# Designing a helical minibinder against alanyl-tRNA synthetase

How can a small helical protein cover a surface that mixes greasy side chains, exposed backbone and charges of both signs? Burying nonpolar surface is favorable, but any polar group that loses its water needs a new partner. That is the problem posed by this site on a Gemmataceae protein annotated as alanyl-tRNA synthetase, whose sequence here may be a single domain. All structures and outcomes below come from computational prediction, and real binding may differ.

Target sequence: MRALIATLALVTGQFGFAEQPAKKDLPKPLPDNVIKAWKDAGATVGWMKVEASGVLSFVEKPEAGAIPAFRFLKWKDGVVGKLPAPEASFGLDLAKTEVTDAGLKELANLKNLASLALCETKVTDAAVEALQKVLPKCFIFHC

Starting binder, 63 residues: SAKEELKRAMEELKKDYELSSIERRFLKFLQSLLKSADDDDEQFLFVAQRFYAFREYIKKEKQ

A model of the two together, with the target as the first chain:
Amino acid sequence: MRALIATLALVTGQFGFAEQPAKKDLPKPLPDNVIKAWKDAGATVGWMKVEASGVLSFVEKPEAGAIPAFRFLKWKDGVVGKLPAPEASFGLDLAKTEVTDAGLKELANLKNLASLALCETKVTDAAVEALQKVLPKCFIFHC
Amino acid sequence: SAKEELKRAMEELKKDYELSSIERRFLKFLQSLLKSADDDDEQFLFVAQRFYAFREYIKKEKQ
């Protein structure tokens, strides 16, 4: 625990004098060509963070511990499956969209999808579990 | 080892508190990531950071 505690303190910036490293801890944006393709498909570009509660939040400005992310306000089948898959960890916010269980299958090839928000959608627990088996390192938030 | 200590801390939290289904799912995800992590690698540090923030949240919200 002592080594773990010291490591956690350095990572979280618990030393108040280390607030300068928080600027170095800001996430890097995805490449411009990827961002353009996703924006042209209707995504809002932003950042996703995991709150201490486990809730996923989409924010428009980078924050320490967040990852680059896309948000769709409307879901359209066949769109996301044709987009360039980011090669760095990223998030996807599909909350409050009409994404379906079949639509979740389009996400299976997004190997670097690290966070997926699905609150207030009609996807089933079975479809979420199936996607989780394909993307075992993706945190899928379904409420 | 640090990994075994974190495993134990996760099981203790699960045993000591009544977690909601969302909270339980998040903890299960962290436990899954820990299994594939090596001591002190980047994945381990990510899991540890998230777990200790989660534990502090749970302690405040459940007590």

The site includes the target's strand residues V50, G54, C138, F139 and F141, loop residues A52, S53, K137, H142 and C143, and helical D125. The binder faces it with helices 2 and 3. Each mutant is built on and compared with the current lead, the best design so far. Replacements always refer to the binder.

## 1. S21K

What does a lysine do at this position in helix 2? S21K is predicted to boost binding. The serine has no lasting contact with the target, whereas the longer, positive lysine forms a salt bridge with target D125, a plausible source of the gain. This mutant becomes the current lead.

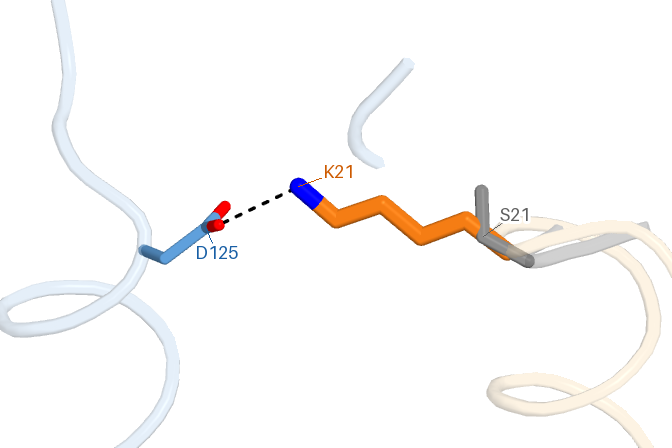
S21K beside target D125, with the old side chain in gray, the new one in orange and target residues in blue. Each close-up shows one of several predicted models, with close polar atoms joined by dashes; a bond that most other predictions lack is treated as absent in the text.

## 2. K21Q+F44L

What happens when that lysine becomes glutamine and helix 3 takes a leucine? K21Q+F44L leaves predicted binding about the same. Neutral Q21 loses the bridge to target D125, and binder position 44 stays off the target either way. The bridge may be dispensable, or F44L may offset its loss. The current lead keeps K21.

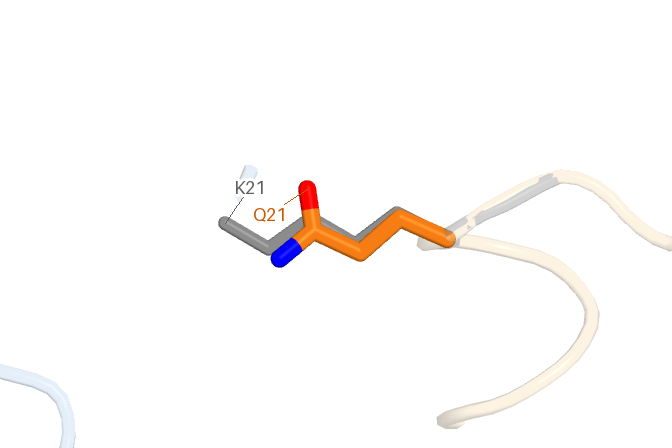
K21Q, with the old binder overlaid on the new pose and no target residue near enough to draw.

## 3. L33K+Y52R

How does the binder take a new positive charge on each of helices 2 and 3? L33K+Y52R is expected to hurt. The binder moves, and both its position 33 and its F29 lose contact with target K137, while its R52 and R55 reach target L10. Repulsion between the lysines could contribute, but neither replacement is isolated, and neither is kept.

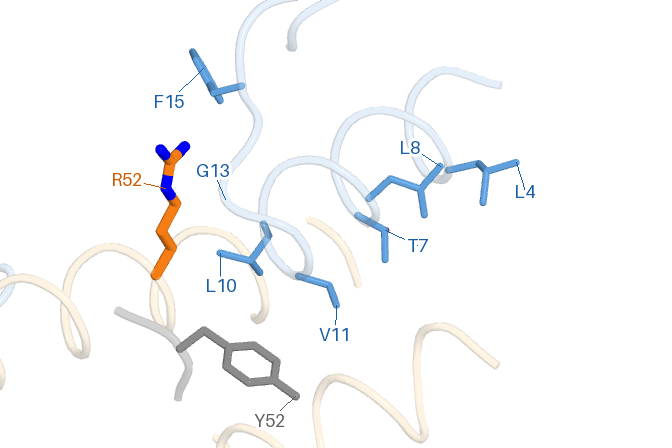
Y52R among target residues including L8, L10, V11 and F15.

## 4. L27F+Q43D

What follows from phenylalanine in helix 2 and aspartate in helix 3? L27F+Q43D is expected to help. The binder settles differently, and its hydrogen bond from Q43 to target K137 becomes a salt bridge from D43. Charge pairing is the likelier explanation, since binder position 27 has no regular target contact, though an indirect role for F27 remains possible. Both replacements enter the current lead.

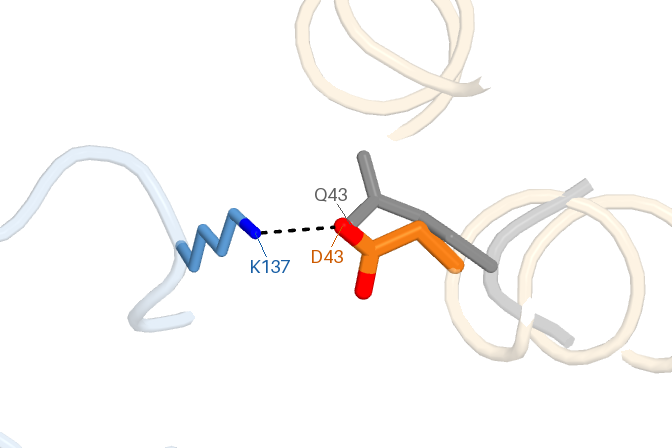
Q43D beside target K137.

## 5. R50W

Does tryptophan suit position 50 in helix 3? R50W is predicted to diminish binding sharply. The arginine rests against target V50 and hydrogen-bonds to the backbone of target G65. Tryptophan gives up that bond and spreads over target F17, E19, V50, E51 and A52, while the binder shifts and its F54 leaves target S53. The bulky ring seems to disturb the fit despite touching more of the target, so it is dropped.

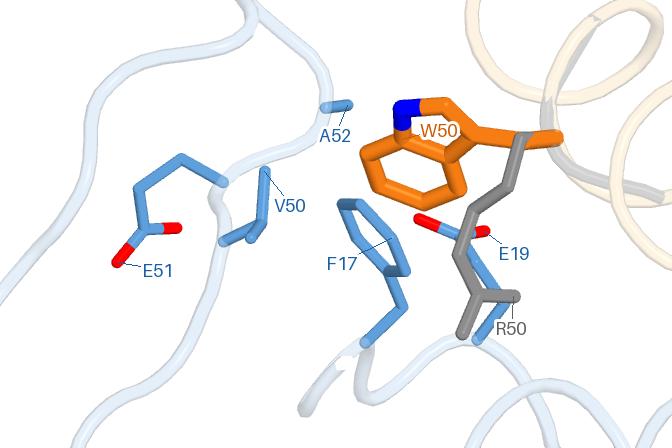
R50W with target F17, E19, V50, E51 and A52, the old binder overlaid on the new pose.

## 6. L33F

How does an aromatic ring compare with leucine at this helix 2 position? L33F is expected to hurt. Both side chains lie against target K137, so the contacts do not explain the loss. Leucine may simply fit the lysine's hydrocarbon stem better, and it stays.

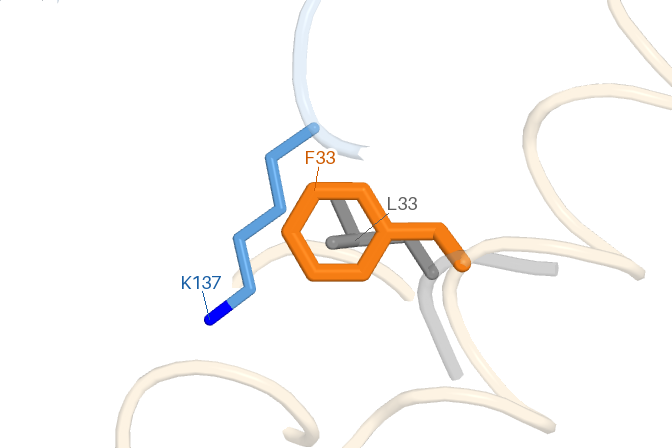
L33F beside target K137.

## 7. K15S

What comes of shortening a lysine in helix 1? K15S makes little predicted difference. Neither residue engages the target, and the current lead is unchanged.

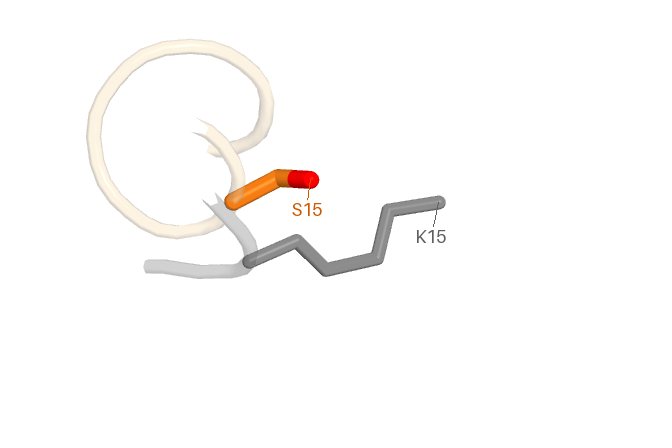
K15S, with no target residue near enough to draw.

## 8. K21E+L33F+F54A

What if a charge reversal joins an added ring and a removed one? K21E+L33F+F54A is expected to hurt badly. The mutant cannot be placed reliably on the target, so its contacts are unknown. In the current lead, these positions meet target D125 (only lightly), K137 and S53, respectively. L33F is already unfavorable alone, and like charges near D125 or the missing ring at S53 could add to the damage. None is kept.

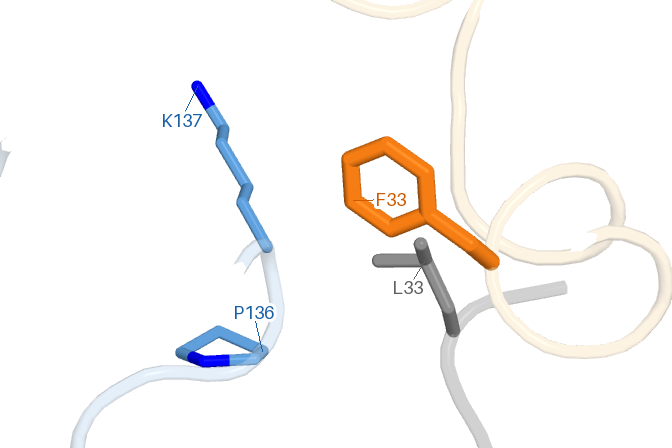
L33F with target P136 and K137.

## 9. F26I

What does isoleucine do in the middle of helix 2? With F26I, predicted binding holds about level. Phenylalanine covers target V50, G54 and F139, while isoleucine meets target F139 and F141. As the binder adjusts, its R50 gains a hydrogen bond to the target's E51 backbone and its F54 leaves target S53. These changes may balance out, and F26 stays.

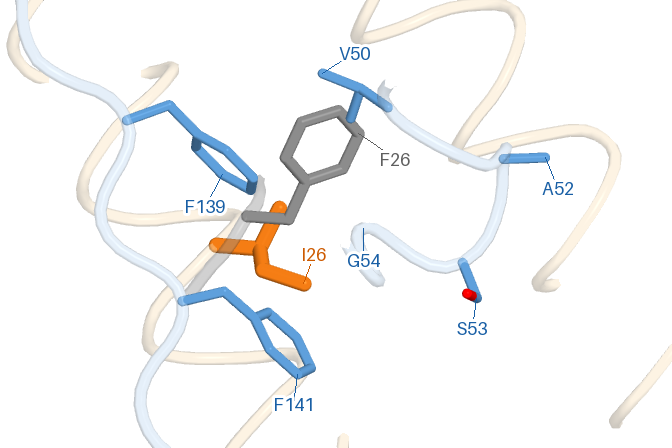
F26I with target residues including V50, G54, F139 and F141.

## 10. I22Y+R25M+F29S

How does the binder respond to this reworking of helix 2? I22Y+R25M+F29S is predicted to diminish binding greatly. The binder adopts a different pose, with Y22 adding contacts to target G54 and V55. M25 touches target C143 but loses arginine's salt bridge to target D125 and hydrogen bond to the H142 backbone. S29 bonds to the target's I140 backbone but no longer covers K137 and C138. The new contacts apparently cannot make up for the old, and the set is discarded with no single cause established.

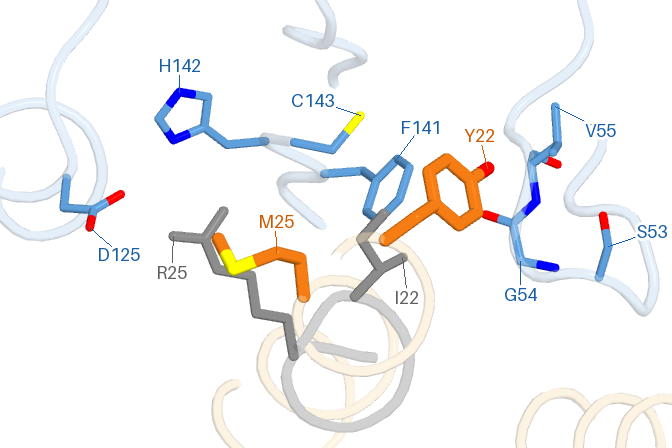
I22Y and R25M with target residues including G54, V55, D125, F141, H142 and C143.

## 11. D43F

What happens when this helix 3 aspartate becomes aromatic? A steep drop in binding is predicted for D43F. The ring touches target F15 and K137 but cannot form a salt bridge. The binder also shifts, bringing its R50 against target F17 and its F54 away from target S53. This supports the inference that K137 favors a negative partner here, and D43 remains.

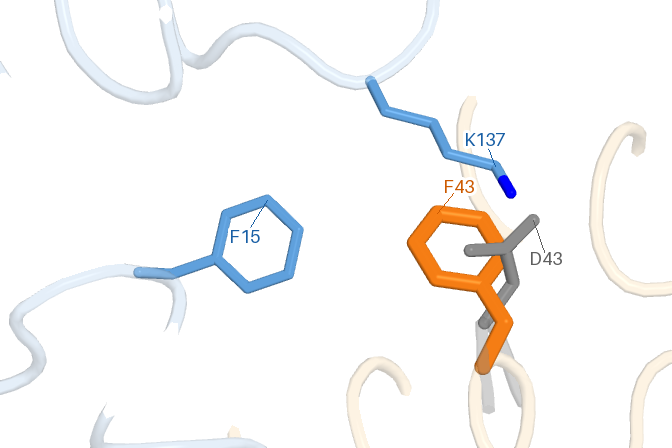
D43F with target F15 and K137, the old binder overlaid on the new pose.

## 12. F26I+Y57I

How do isoleucines fare in helices 2 and 3 together? F26I+Y57I is expected to hurt severely, and no dependable pose emerges. Because F26I alone is roughly neutral, suspicion falls on Y57I or on the combination. In the current lead, which stands, Y57 covers target A52 and S53.

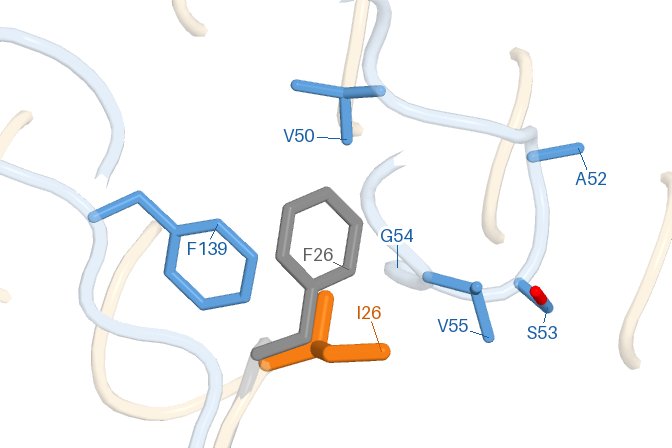
F26I with target residues including V50, G54 and F139, the mutant overlaid on the earlier design's pose.

## 13. Y57L

What does leucine alone do at this helix 3 position? Y57L is predicted to diminish binding. Leucine still meets target A52 and S53, but the binder moves and its R50 loses touch with target V50. Tyrosine's broad ring may seat the helix better against this loop, and it is retained.

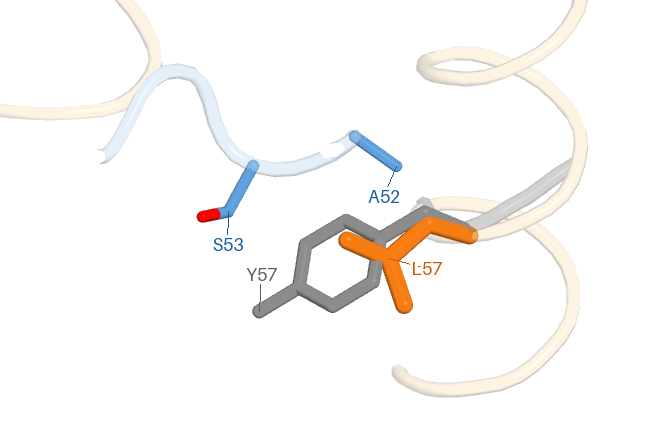
Y57L with target A52 and S53, the old binder overlaid on the new pose.

## 14. R50H

How does histidine compare with arginine in helix 3? R50H is predicted to boost binding. Histidine keeps the contact with target V50 and gives up the hydrogen bond to the target's G65 backbone. No new contact explains the gain, but a compact ring may fit more easily than a long arginine or a bulky tryptophan. H50 joins the current lead.

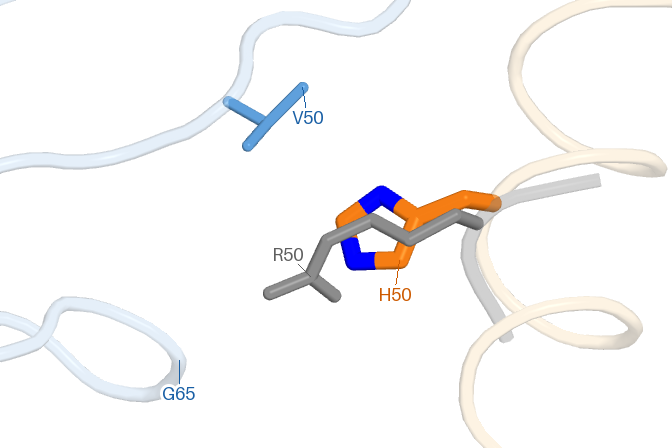
R50H with target V50 and G65.

## 15. R25L+F26Y+H50D

What results from changing neighbors in helix 2 along with that histidine? R25L+F26Y+H50D is expected to hurt greatly, and the mutant has no trustworthy placement. Leucine cannot reproduce R25's salt bridge to target D125, and aspartate would put a charge near the nonpolar target V50. Either could matter, as could the hydroxyl on binder Y26. None is adopted.

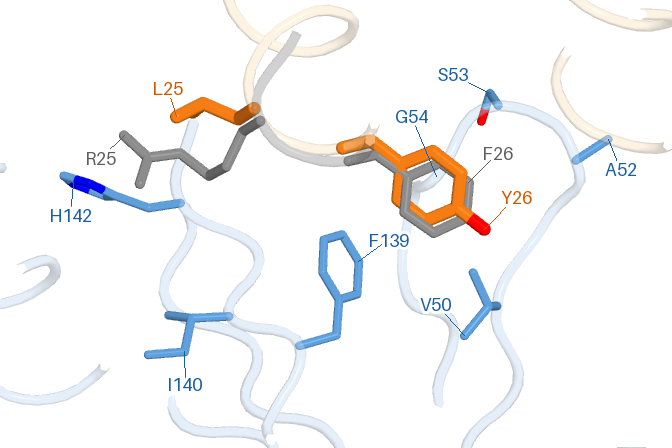
F26Y and R25L with target residues including V50, G54, F139 and H142, the mutant overlaid on the earlier design's pose.

## 16. I22A+D38E+F46Y

What about a smaller residue in helix 2, a longer acid in the loop and an added hydroxyl in helix 3? I22A+D38E+F46Y is expected to help. Where I22 lies against target F141 and C143, alanine only grazes F141. Binder E38 stays clear of the target, and Y46 brushes target V50. The binder resettles so that its A53 meets target A52, which may explain the gain, although no single replacement can be credited. All three enter the current lead.

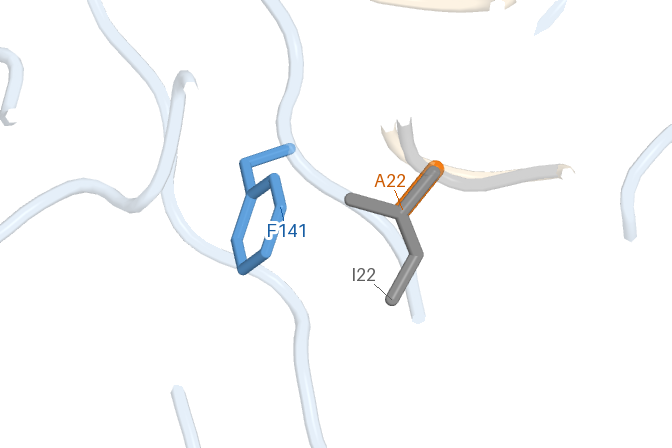
I22A with target F141, the old binder overlaid on the new pose.

## 17. F26Y+Q49K

How does tyrosine at position 26 behave alongside a lysine in helix 3? F26Y+Q49K leaves expected binding essentially unchanged. Y26 keeps the contacts with target V50, G54 and F139 and adds S53, while K49 just skims target G65. This tolerance hints that the other replacements mattered more in mutant 15. The current lead stays as it is.

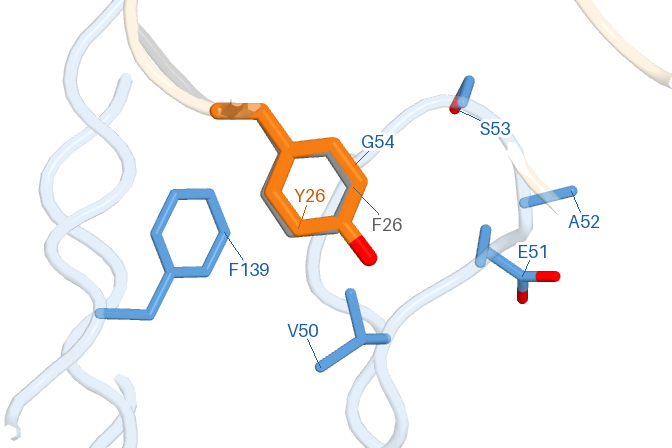
F26Y with target residues including V50, S53, G54 and F139.

## 18. A22P+R25W+F29Y

What do proline, tryptophan and tyrosine do together in helix 2? A22P+R25W+F29Y is predicted to diminish binding substantially. P22 touches target F141, and Y29 keeps phenylalanine's contacts while bonding to the target's K137 backbone. In a shifted pose, W25 trades arginine's links to target D125 and H142 for V128 and the I140 backbone. Losing those links is a plausible cause, but proline can also distort a helix. The set is not kept.

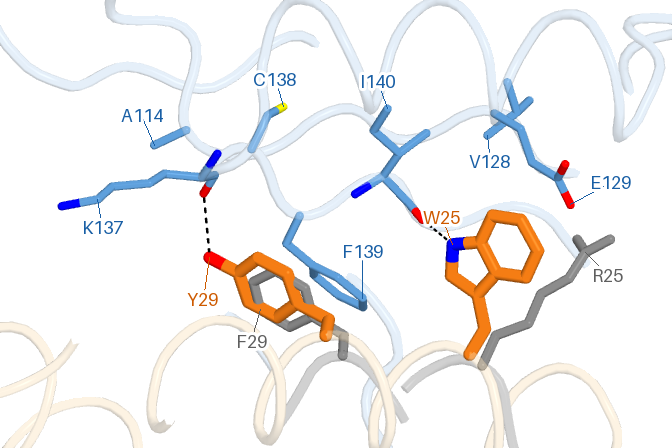
F29Y and R25W with target residues including V128, K137, C138, F139 and I140.

## 19. D40Q+F54V+Y57R

What follows from a neutral loop residue and the exchange of two helix 3 aromatics? A large loss of binding is predicted for D40Q+F54V+Y57R. Binder position 40 remains off the target, V54 meets target A52 instead of S53, and R57 still touches both. The binder shifts, however, so that K21 and R25 lose their bridges to target D125 and H50 leaves target V50. The rings may help position the whole binder, though their roles are not separated here. The current lead stands.

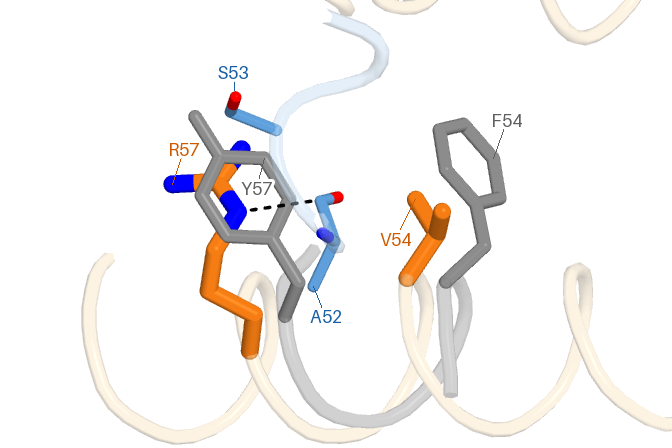
Y57R and F54V with target A52 and S53.

## What this target wants from a binder

The best design is mutant 16, which carries S21K+I22A+L27F+D38E+Q43D+F46Y+R50H. It is predicted to bind far better than the starting design, with a confidently modelled interface.

Final binder: SAKEELKRAMEELKKDYELSKAERRFFKFLQSLLKSAEDDDEDFLYVAQHFYAFREYIKKEKQ

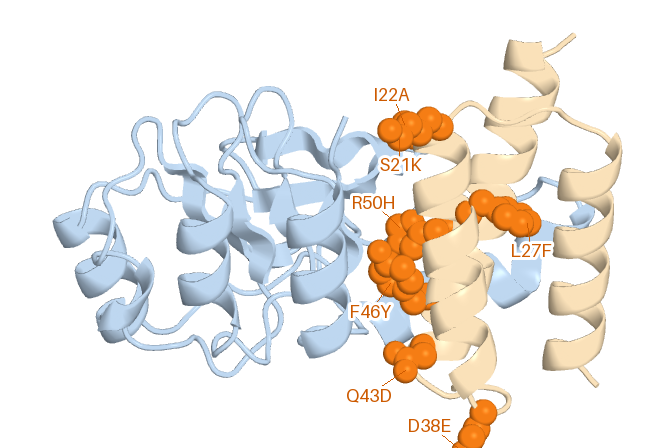
The final complex, with the target in pale blue, the binder in pale orange and side chains that differ from the start as orange spheres.

The predictions favor a nonpolar center flanked by complementary charges. On binder helix 2, F26 covers target V50, G54 and F139, and isoleucine or tyrosine also appears tolerable there. Binder F29 lies across target K137, C138 and F139, while L33 suits K137 better than phenylalanine does. Alanine is sufficient at binder position 22.

On one flank, binder K21 and R25 pair with target D125, and R25 also bonds to the target's H142 backbone. Every mutant lacking R25 fares much worse, though always with other replacements present, while K21 seems less essential. On the other flank, target K137 favors an acid at binder position 43.

Along binder helix 3, the predictions favor a compact H50 against target V50, with A53, F54 and Y57 against the target's A52 and S53 loop. They argue against tryptophan at binder position 50, phenylalanine at 33 or 43, and giving up the ring at 57. Added contacts tend not to pay when they come at the cost of the charge pairs or the fit against that loop.